Engineer: The target is a putative endonuclease from Sphingobacterium: MERNIVYILTDSNRAYLEVGQCTDIVTQINVIKDAKSALFPNAAKLTNLVYIEVFQTAEQAQARATQLQQFTRMQREKLIRLKNPNWLNLYHGFIQENKHQPASFAQC

The starting nanobody, numbered sequentially along its chain, is: QVQLQESGGGLVQAGGSLRLSCVASGRSIKDDMDVWFRQAPGKERKFVAAISGRRSGTAESVKGRFTISRDNAKNTVHLQMNSLKPEDTAVYYCHSYNEGSSQWYWGKGTQVTVSS

The two are predicted to dock like this:
Amino acid sequence: MERNIVYILTDSNRAYLEVGQCTDIVTQINVIKDAKSALFPNAAKLTNLVYIEVFQTAEQAQARATQLQQFTRMQREKLIRLKNPNWLNLYHGFIQENKHQPASFAQC
Amino acid sequence: QVQLQESGGGLVQAGGSLRLSCVASGRSIKDDMDVWFRQAPGKERKFVAAISGRRSGTAESVKGRFTISRDNAKNTVHLQMNSLKPEDTAVYYCHSYNEGSSQWYWGKGTQVTVSS
């Protein structure tokens, strides 16, 4: 099954909320981190994955990502709090799920 | 639909140079963040260089040897690779991030092989 992901990344201080989409979240986060570090070495690092939605098609994911890009910061925070009220970094739970599906990934 | 097409790869002797191009079609990339990354056999994808607006940067391993640039009139991103080494051998990929659509666009890659 193709995995089309819409996500929100934040920094450790929750100062920035960046919406994106991808099919390989691990590679996407690493590419974003390194590219932004090279372009903006003093900027906050967007390595905390705080929100995920999964879609069957790229077209559905694209439409949702476009919608979320138009959200205000407060609207994006509301989405995060509804599904991830503790602002846990879902990246590590995502990795563990791929290996043996631990229950911690599903808490969102 | 946006498409990215890489070109300019090939076989080159160590110390040589290559110029990679990434041509976008379907929309303008002038306001995107454009990224070159590479993947050697059996290894993870590695960042090479990025450009956004007037800012550009490279990975430490290629600093001083590789230069990224963008020609907005031709909707093309270039990677000038000088002083090539065998460890630069990889498939090179171009990505472009469009904030308006919240999407990354990708190419299919071009092979660079550096012989000793």

Analyst: Every structure and binding outcome here is computed, and none is measured.

Engineer: In the binder's CDR2, Ser52 grazes target Leu39, while Arg55 hydrogen-bonds to Leu39's backbone and rests against Phe40. Is S52N/R55Y good or bad for binding?

Analyst: Bad, by prediction, so the starting design stays the reference. No reliable pose emerges. Tyrosine may be unable to reproduce arginine's backbone bond, though either change could be responsible.

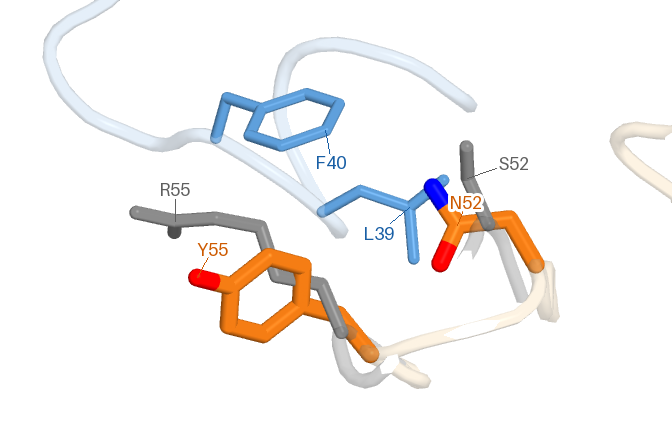
S52N/R55Y near target Leu39 and Phe40, with old side chains gray, new ones orange and target residues blue. In every panel, a dashed line is a polar contact in that particular model; the text follows the consensus of the predictions, so the two can differ.

Engineer: Binder Ala50 lies against target Ala35 and Leu39, and CDR3's Ser102 hydrogen-bonds to target Gln69. True or false: A50Y/S102N would outperform the reference.

Analyst: False, it is predicted to underperform badly. Its placement is uncertain. A tyrosine ring plausibly overfills the space alanine occupies against the target helix.

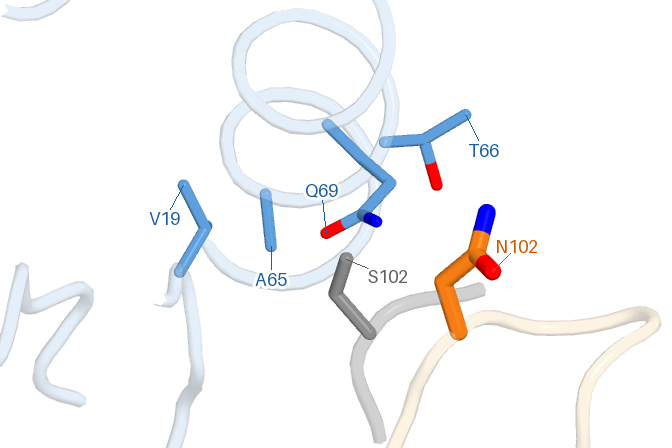
S102N, overlaid on the reference pose, near target Val19, Ala65, Thr66 and Gln69.

Engineer: Binder Arg55 holds target Leu39 and Phe40, and CDR3's Trp104 leans on target Gln28 and Ile32. Would R55G/W104F make the complex more or less stable?

Analyst: Less stable, as modelled, with no dependable pose. Glycine cannot supply a side-chain bond, and phenylalanine offers less surface, so both may contribute.

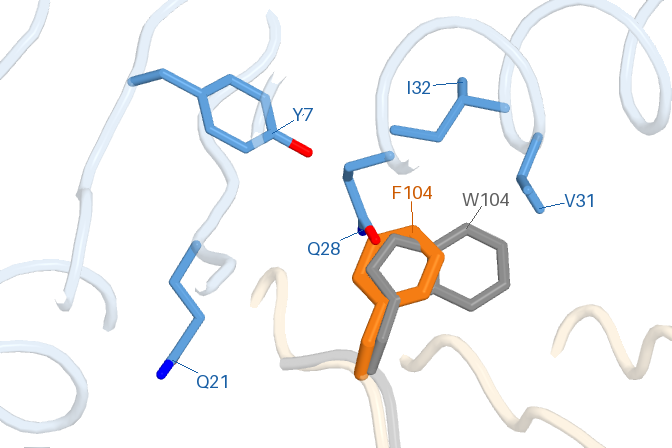
W104F near target Gln28, Val31 and Ile32.

Engineer: Binder Val35 contacts target Ala35, and Gly57 skims target Ala38 and Leu39. Evaluate V35D/G57M: better binder, worse or equivalent?

Analyst: A much worse binder, computationally. The model cannot place it confidently. Burying a charge against alanine is probably costly, and methionine may crowd the helix's end.

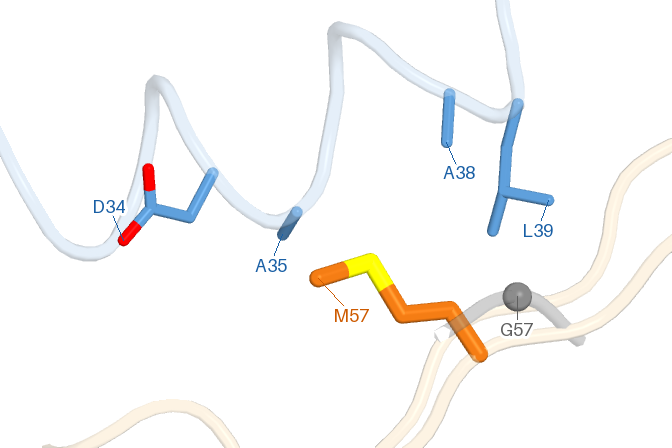
G57M near target Asp34, Ala35, Ala38 and Leu39.

Engineer: Binder Ile51 and Gly57 both brush target Leu39, and Gly57 also Ala38. Is I51F/G57M harmful or helpful?

Analyst: Very harmful, the prediction suggests. No trustworthy pose results. Both changes add bulk, which could distort CDR2 rather than extend its hydrophobic contact.

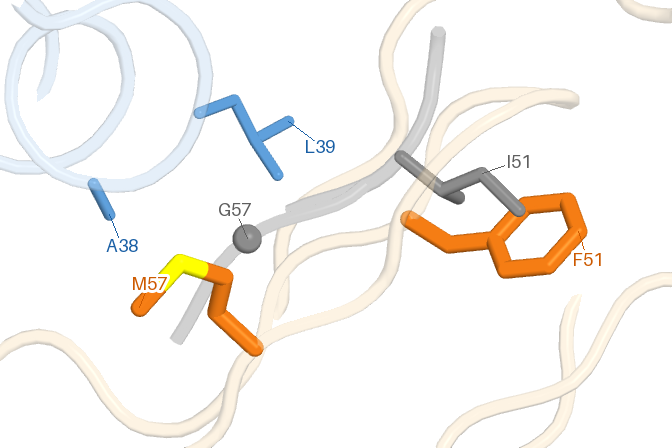
I51F/G57M near target Ala38 and Leu39.

Engineer: Binder Ser101 has no consistent partner, and Ser102 bonds to target Gln69. How does S101R/S102N affect the bound state?

Analyst: Its predicted stability is essentially unaltered, so the reference stands. The pose moves: Arg101 grazes target Gln62, Asn102 bonds to target Gln21's backbone, and framework Arg45 gains a salt bridge with target Asp24. Gains may simply offset the lost bond. Asn102 being tolerated here casts suspicion on A50Y earlier.

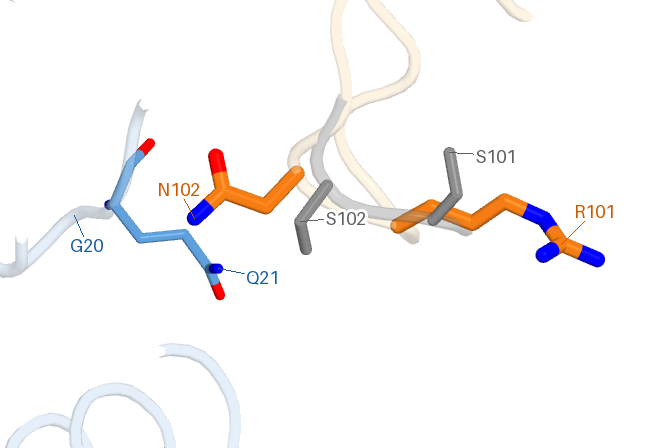
S101R/S102N near target Gly20 and Gln21, with the old binder overlaid on the new pose.

Engineer: Again, binder Ser52 skims target Leu39, and Arg55 engages its backbone and Phe40. Is S52N/R55K good or bad for binding?

Analyst: Predicted to be bad. Asn52 and Lys55 both lie against Leu39, but the backbone bond and Phe40 contact disappear. Positive charge alone seems insufficient; arginine's reach and flat guanidinium group probably matter.

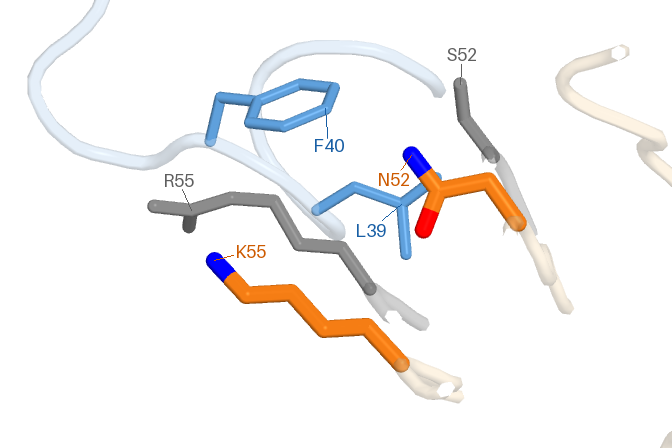
S52N/R55K near target Leu39 and Phe40.

Engineer: Binder Gly57 lightly touches target Ala38 and Leu39, and Thr58 just reaches Ala38. True or false: G57D/T58I would beat the reference.

Analyst: False, it is expected to fall far short. No convincing pose forms. Aspartate brings charge to a nonpolar patch and removes glycine's flexibility, though isoleucine's part is unresolved.

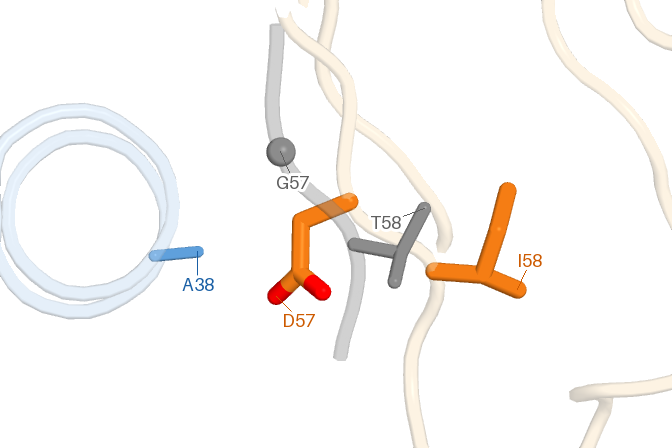
G57D/T58I near target Ala38.

Engineer: Binder Ser52 grazes target Leu39, and Trp104 covers target Gln28 and Ile32. With S52G/W104M, is the complex more or less stable?

Analyst: More stable in the prediction, and this becomes the reference. Gly52 still grazes Leu39, while Met104 meets target Gln28 and Val31. In a shifted pose, binder Tyr97 reaches target Ile32 and binder Glu99 pairs with target Lys36, although binder Val35 and Phe47 leave Ala35. Flexible methionine may let CDR3 resettle, but neither change is isolated.

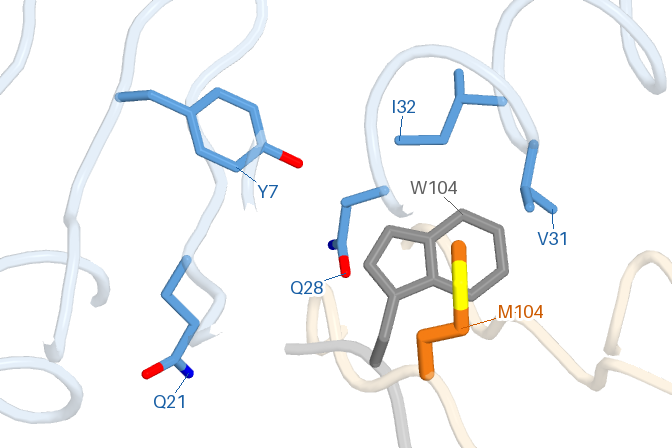
W104M near target Gln28, Val31 and Ile32.

Engineer: Binder Glu99 now pairs with target Lys36, close to the like-charged Glu18, and Arg55 still holds target Leu39 and Phe40. Is R55G/E99D better, worse or equivalent?

Analyst: Far worse as a predicted binder, with no credible pose. Losing arginine again looks costly, and the shorter acid may add to that.

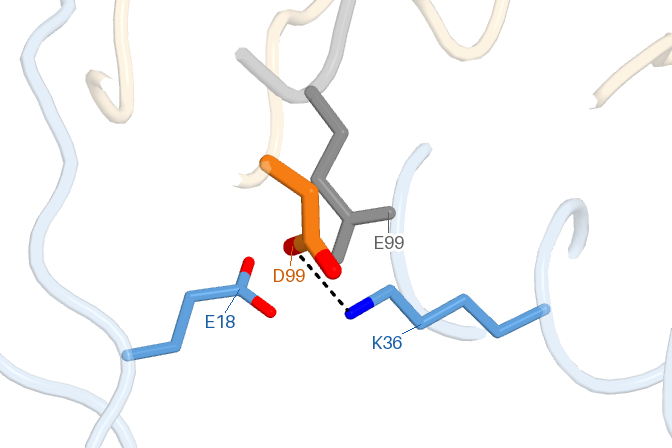
E99D near target Glu18 and Lys36.

Engineer: CDR1's Met33 nestles against target Ala35, Lys36 and Leu39, while binder Ser56 skims Ala38 and Leu39. Is M33E/S56W harmful or helpful?

Analyst: Apparently very harmful to modelled binding. The pose is unresolved. Despite the nearby lysine, glutamate probably suits this largely nonpolar surface poorly, and tryptophan may crowd CDR2.

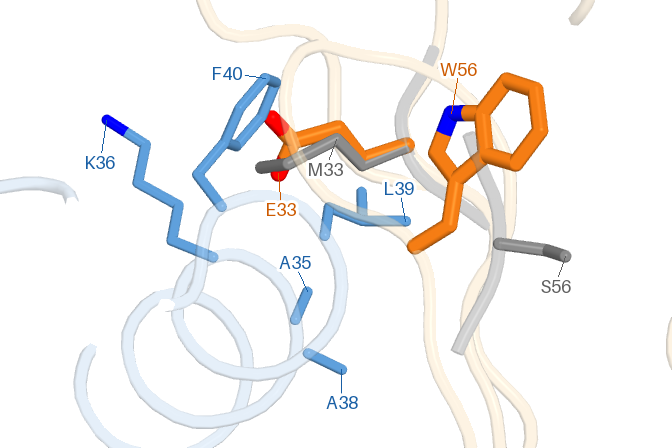
M33E/S56W, overlaid on the reference pose, near target Ala35, Lys36, Ala38, Leu39 and Phe40.

Engineer: Binder Ala50 sits against target Ala35 and Leu39, and Met104 against target Gln28 and Val31. What does A50I/M104S do to the bound state?

Analyst: It is strongly destabilised in the prediction, leaving no reliable pose. Isoleucine may be too large, as tyrosine seemed to be, while serine gives up methionine's hydrophobic reach.

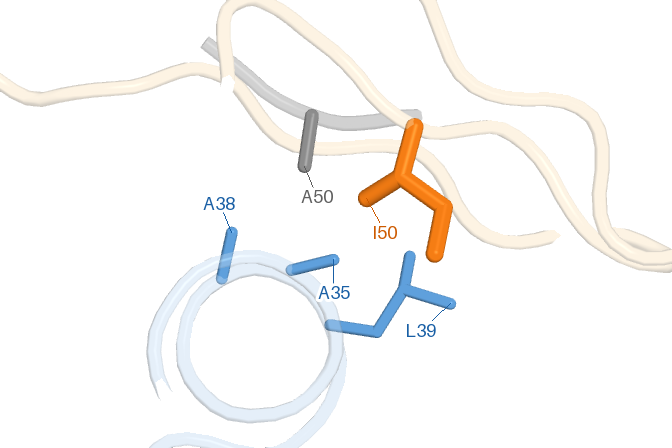
A50I near target Ala35, Ala38 and Leu39.

Engineer: Binder Met33 contacts target Ala35, Lys36 and Leu39, and Arg55 binds Leu39 and Phe40. Is M33K/R55I good or bad for binding?

Analyst: Very bad, as computed, and the model finds no firm placement. Lysine would face target Lys36, and isoleucine's side chain cannot hydrogen-bond. Both charges have now fared poorly at 33, though never alone.

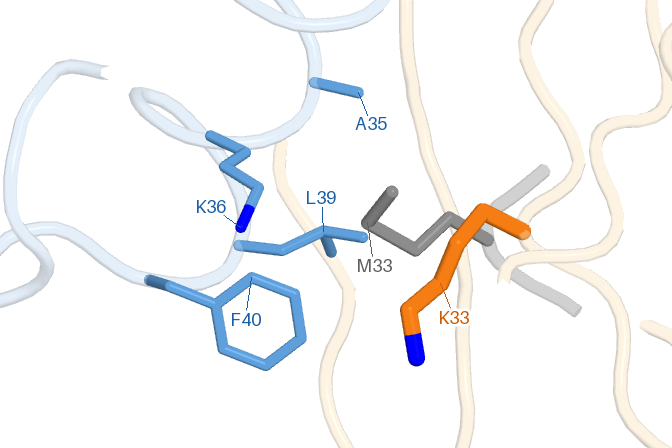
M33K near target Ala35, Lys36, Leu39 and Phe40.

Engineer: Binder Ser101 and Gln103 both brush target Gln21, and Gln103 also Gln62. True or false: S101T/Q103P would outperform the reference.

Analyst: True, by a wide predicted margin, making it the new reference. Thr101 and Pro103 only graze Gln21, with Thr101 also near Gln62, so their own contacts explain little. The pose shifts: binder Met33 gains target Ile32, Val35 regains target Ala35, and Arg45 pairs with target Asp24. Binder Glu99 leaves target Lys36 and its unfavourable approach to Glu18. Proline and branched threonine may stiffen CDR3 into a better-fitting shape.

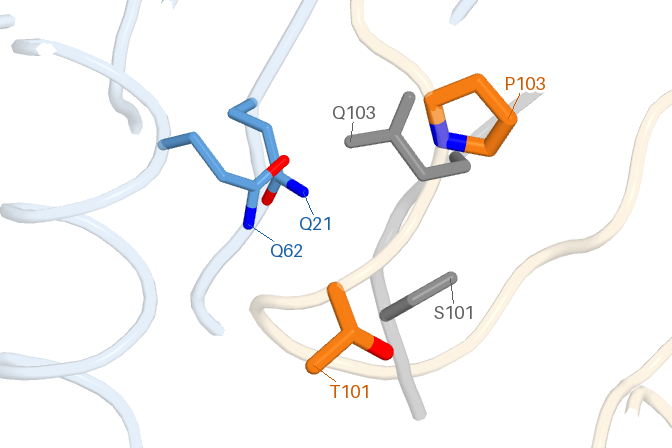
S101T/Q103P near target Gln21 and Gln62.

Engineer: Binder Met104 now lies among target Asn4, Gln21, Cys22, Thr23, Ala58 and Ala61, its backbone bonded to Thr23. Ile51 grazes target Leu39. Would I51M/M104Q make the complex more or less stable?

Analyst: Much less stable, by prediction. Met51 still grazes Leu39, but Gln104 only skims Gln21, Cys22 and Thr23, without the backbone bonds. Although similar in length, glutamine is probably too polar for this pocket.

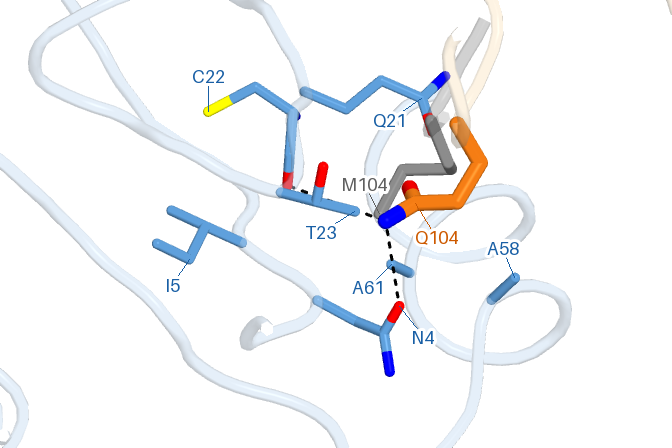
M104Q near target Asn4, Gln21, Cys22, Thr23, Ala58 and Ala61.

Engineer: Binder Gly100's backbone bonds to target Val19, Gln21 and Gln62, and Arg55 holds target Leu39 and Phe40. Is R55L/G100N better, worse or equivalent?

Analyst: A far worse binder in the model. Leu55 keeps only Phe40, Asn100 merely brushes target Gln69, and binder Glu99 loses Val19. A side chain at 100 likely prevents close approach to the target's strand, compounding the loss of arginine.

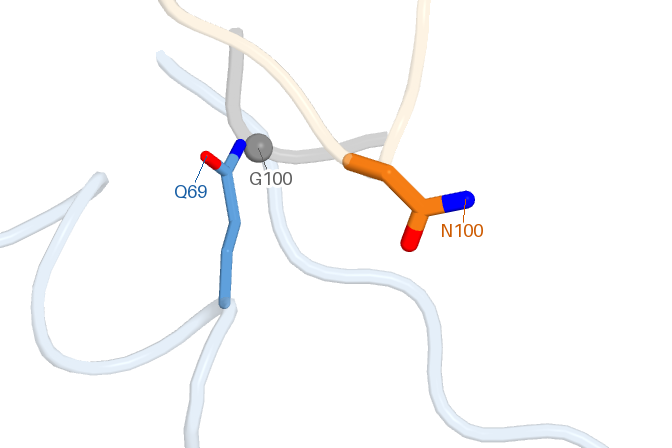
G100N near target Gln69, with the old binder overlaid on the new pose.

Engineer: Binder Glu99 contacts target Glu18 and Gln69, bonds to Val19's backbone and forms a salt bridge with Arg76. Gly57 skims target Ala38 and Leu39. Is G57D/E99D harmful or helpful?

Analyst: Very harmful, going by the prediction. Asp57 rests on Ala38, while Asp99 pairs with target Lys36 instead and sits near Glu18's negative charge. Binder Arg45 also loses its salt bridge. Aspartate may be too short to bridge Val19 and Arg76, though replacing Gly57 has accompanied losses before.

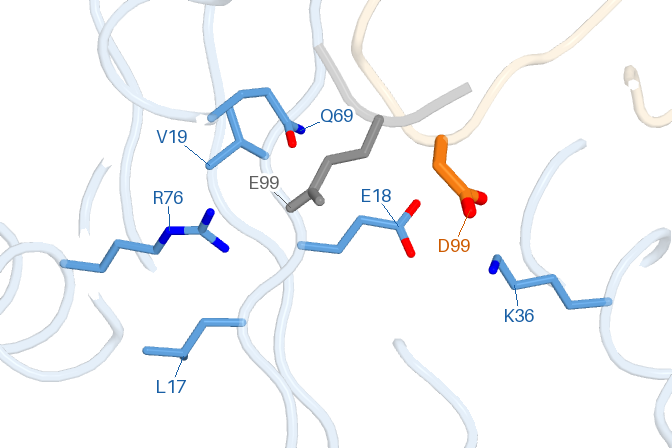
E99D near target Glu18, Val19, Lys36, Gln69 and Arg76.

Engineer: Binder Tyr97 hydrogen-bonds to target Glu18 and leans on Ile32, while Met104 fills the pocket by target Thr23. How does Y97Q/M104Q affect the bound state?

Analyst: The prediction has it greatly destabilised. The pose moves, Gln97 only brushes target Gln28 and Ile32, and Gln104 leaves the pocket to bond with Gln28. Binder Glu99 loses target Glu18 and Val19. One new hydrogen bond seemingly cannot replace the ring and the buried methionine.

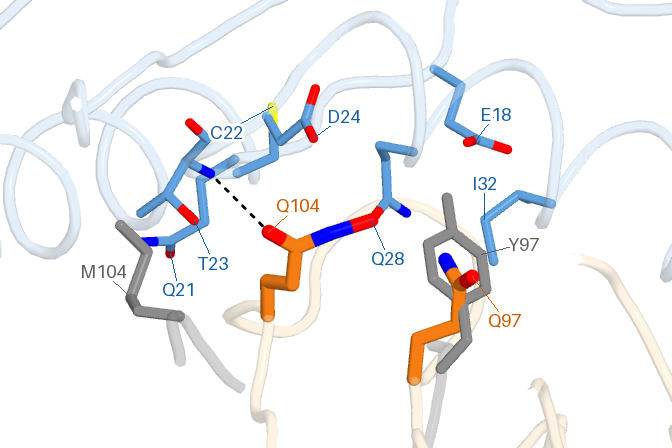
Y97Q/M104Q near target Glu18, Thr23, Gln28 and Ile32, with the old binder overlaid on the new pose.

Engineer: Which design comes out best?

Analyst: The one carrying S52G/S101T/Q103P/W104M, predicted to bind far better than the start, with a confidently modelled interface: QVQLQESGGGLVQAGGSLRLSCVASGRSIKDDMDVWFRQAPGKERKFVAAIGGRRSGTAESVKGRFTISRDNAKNTVHLQMNSLKPEDTAVYYCHSYNEGTSPMYWGKGTQVTVSS

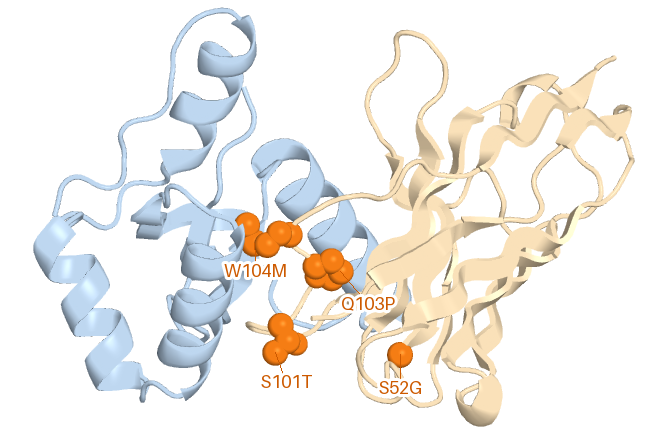
The final complex, with the target pale blue, the binder pale orange and the changed side chains as orange spheres.

Engineer: What does this target want from a binder?

Analyst: The predictions favor covering two surfaces. Against the target helix from Thr27 to Leu39, they favor nonpolar binder residues: Met33, Val35, Phe37, Phe47 and a small Ala50. At the edges, binder Arg55 bonds to target Leu39's backbone and Arg45 pairs with target Asp24.

Along the target stretch from Glu18 to Thr23, they favor a close-fitting CDR3: aromatic Tyr97, a long acid at 99 reaching target Arg76, glycine at 100 for backbone pairing, Thr101 and Pro103 together, and hydrophobic Met104 in the pocket.

They disfavor replacing Arg55, charge at 33 or 35, bulk at 50 or 57, a shorter acid at 99 and polar side chains at 104. Every variant carries paired changes, so these single-position preferences remain inferences.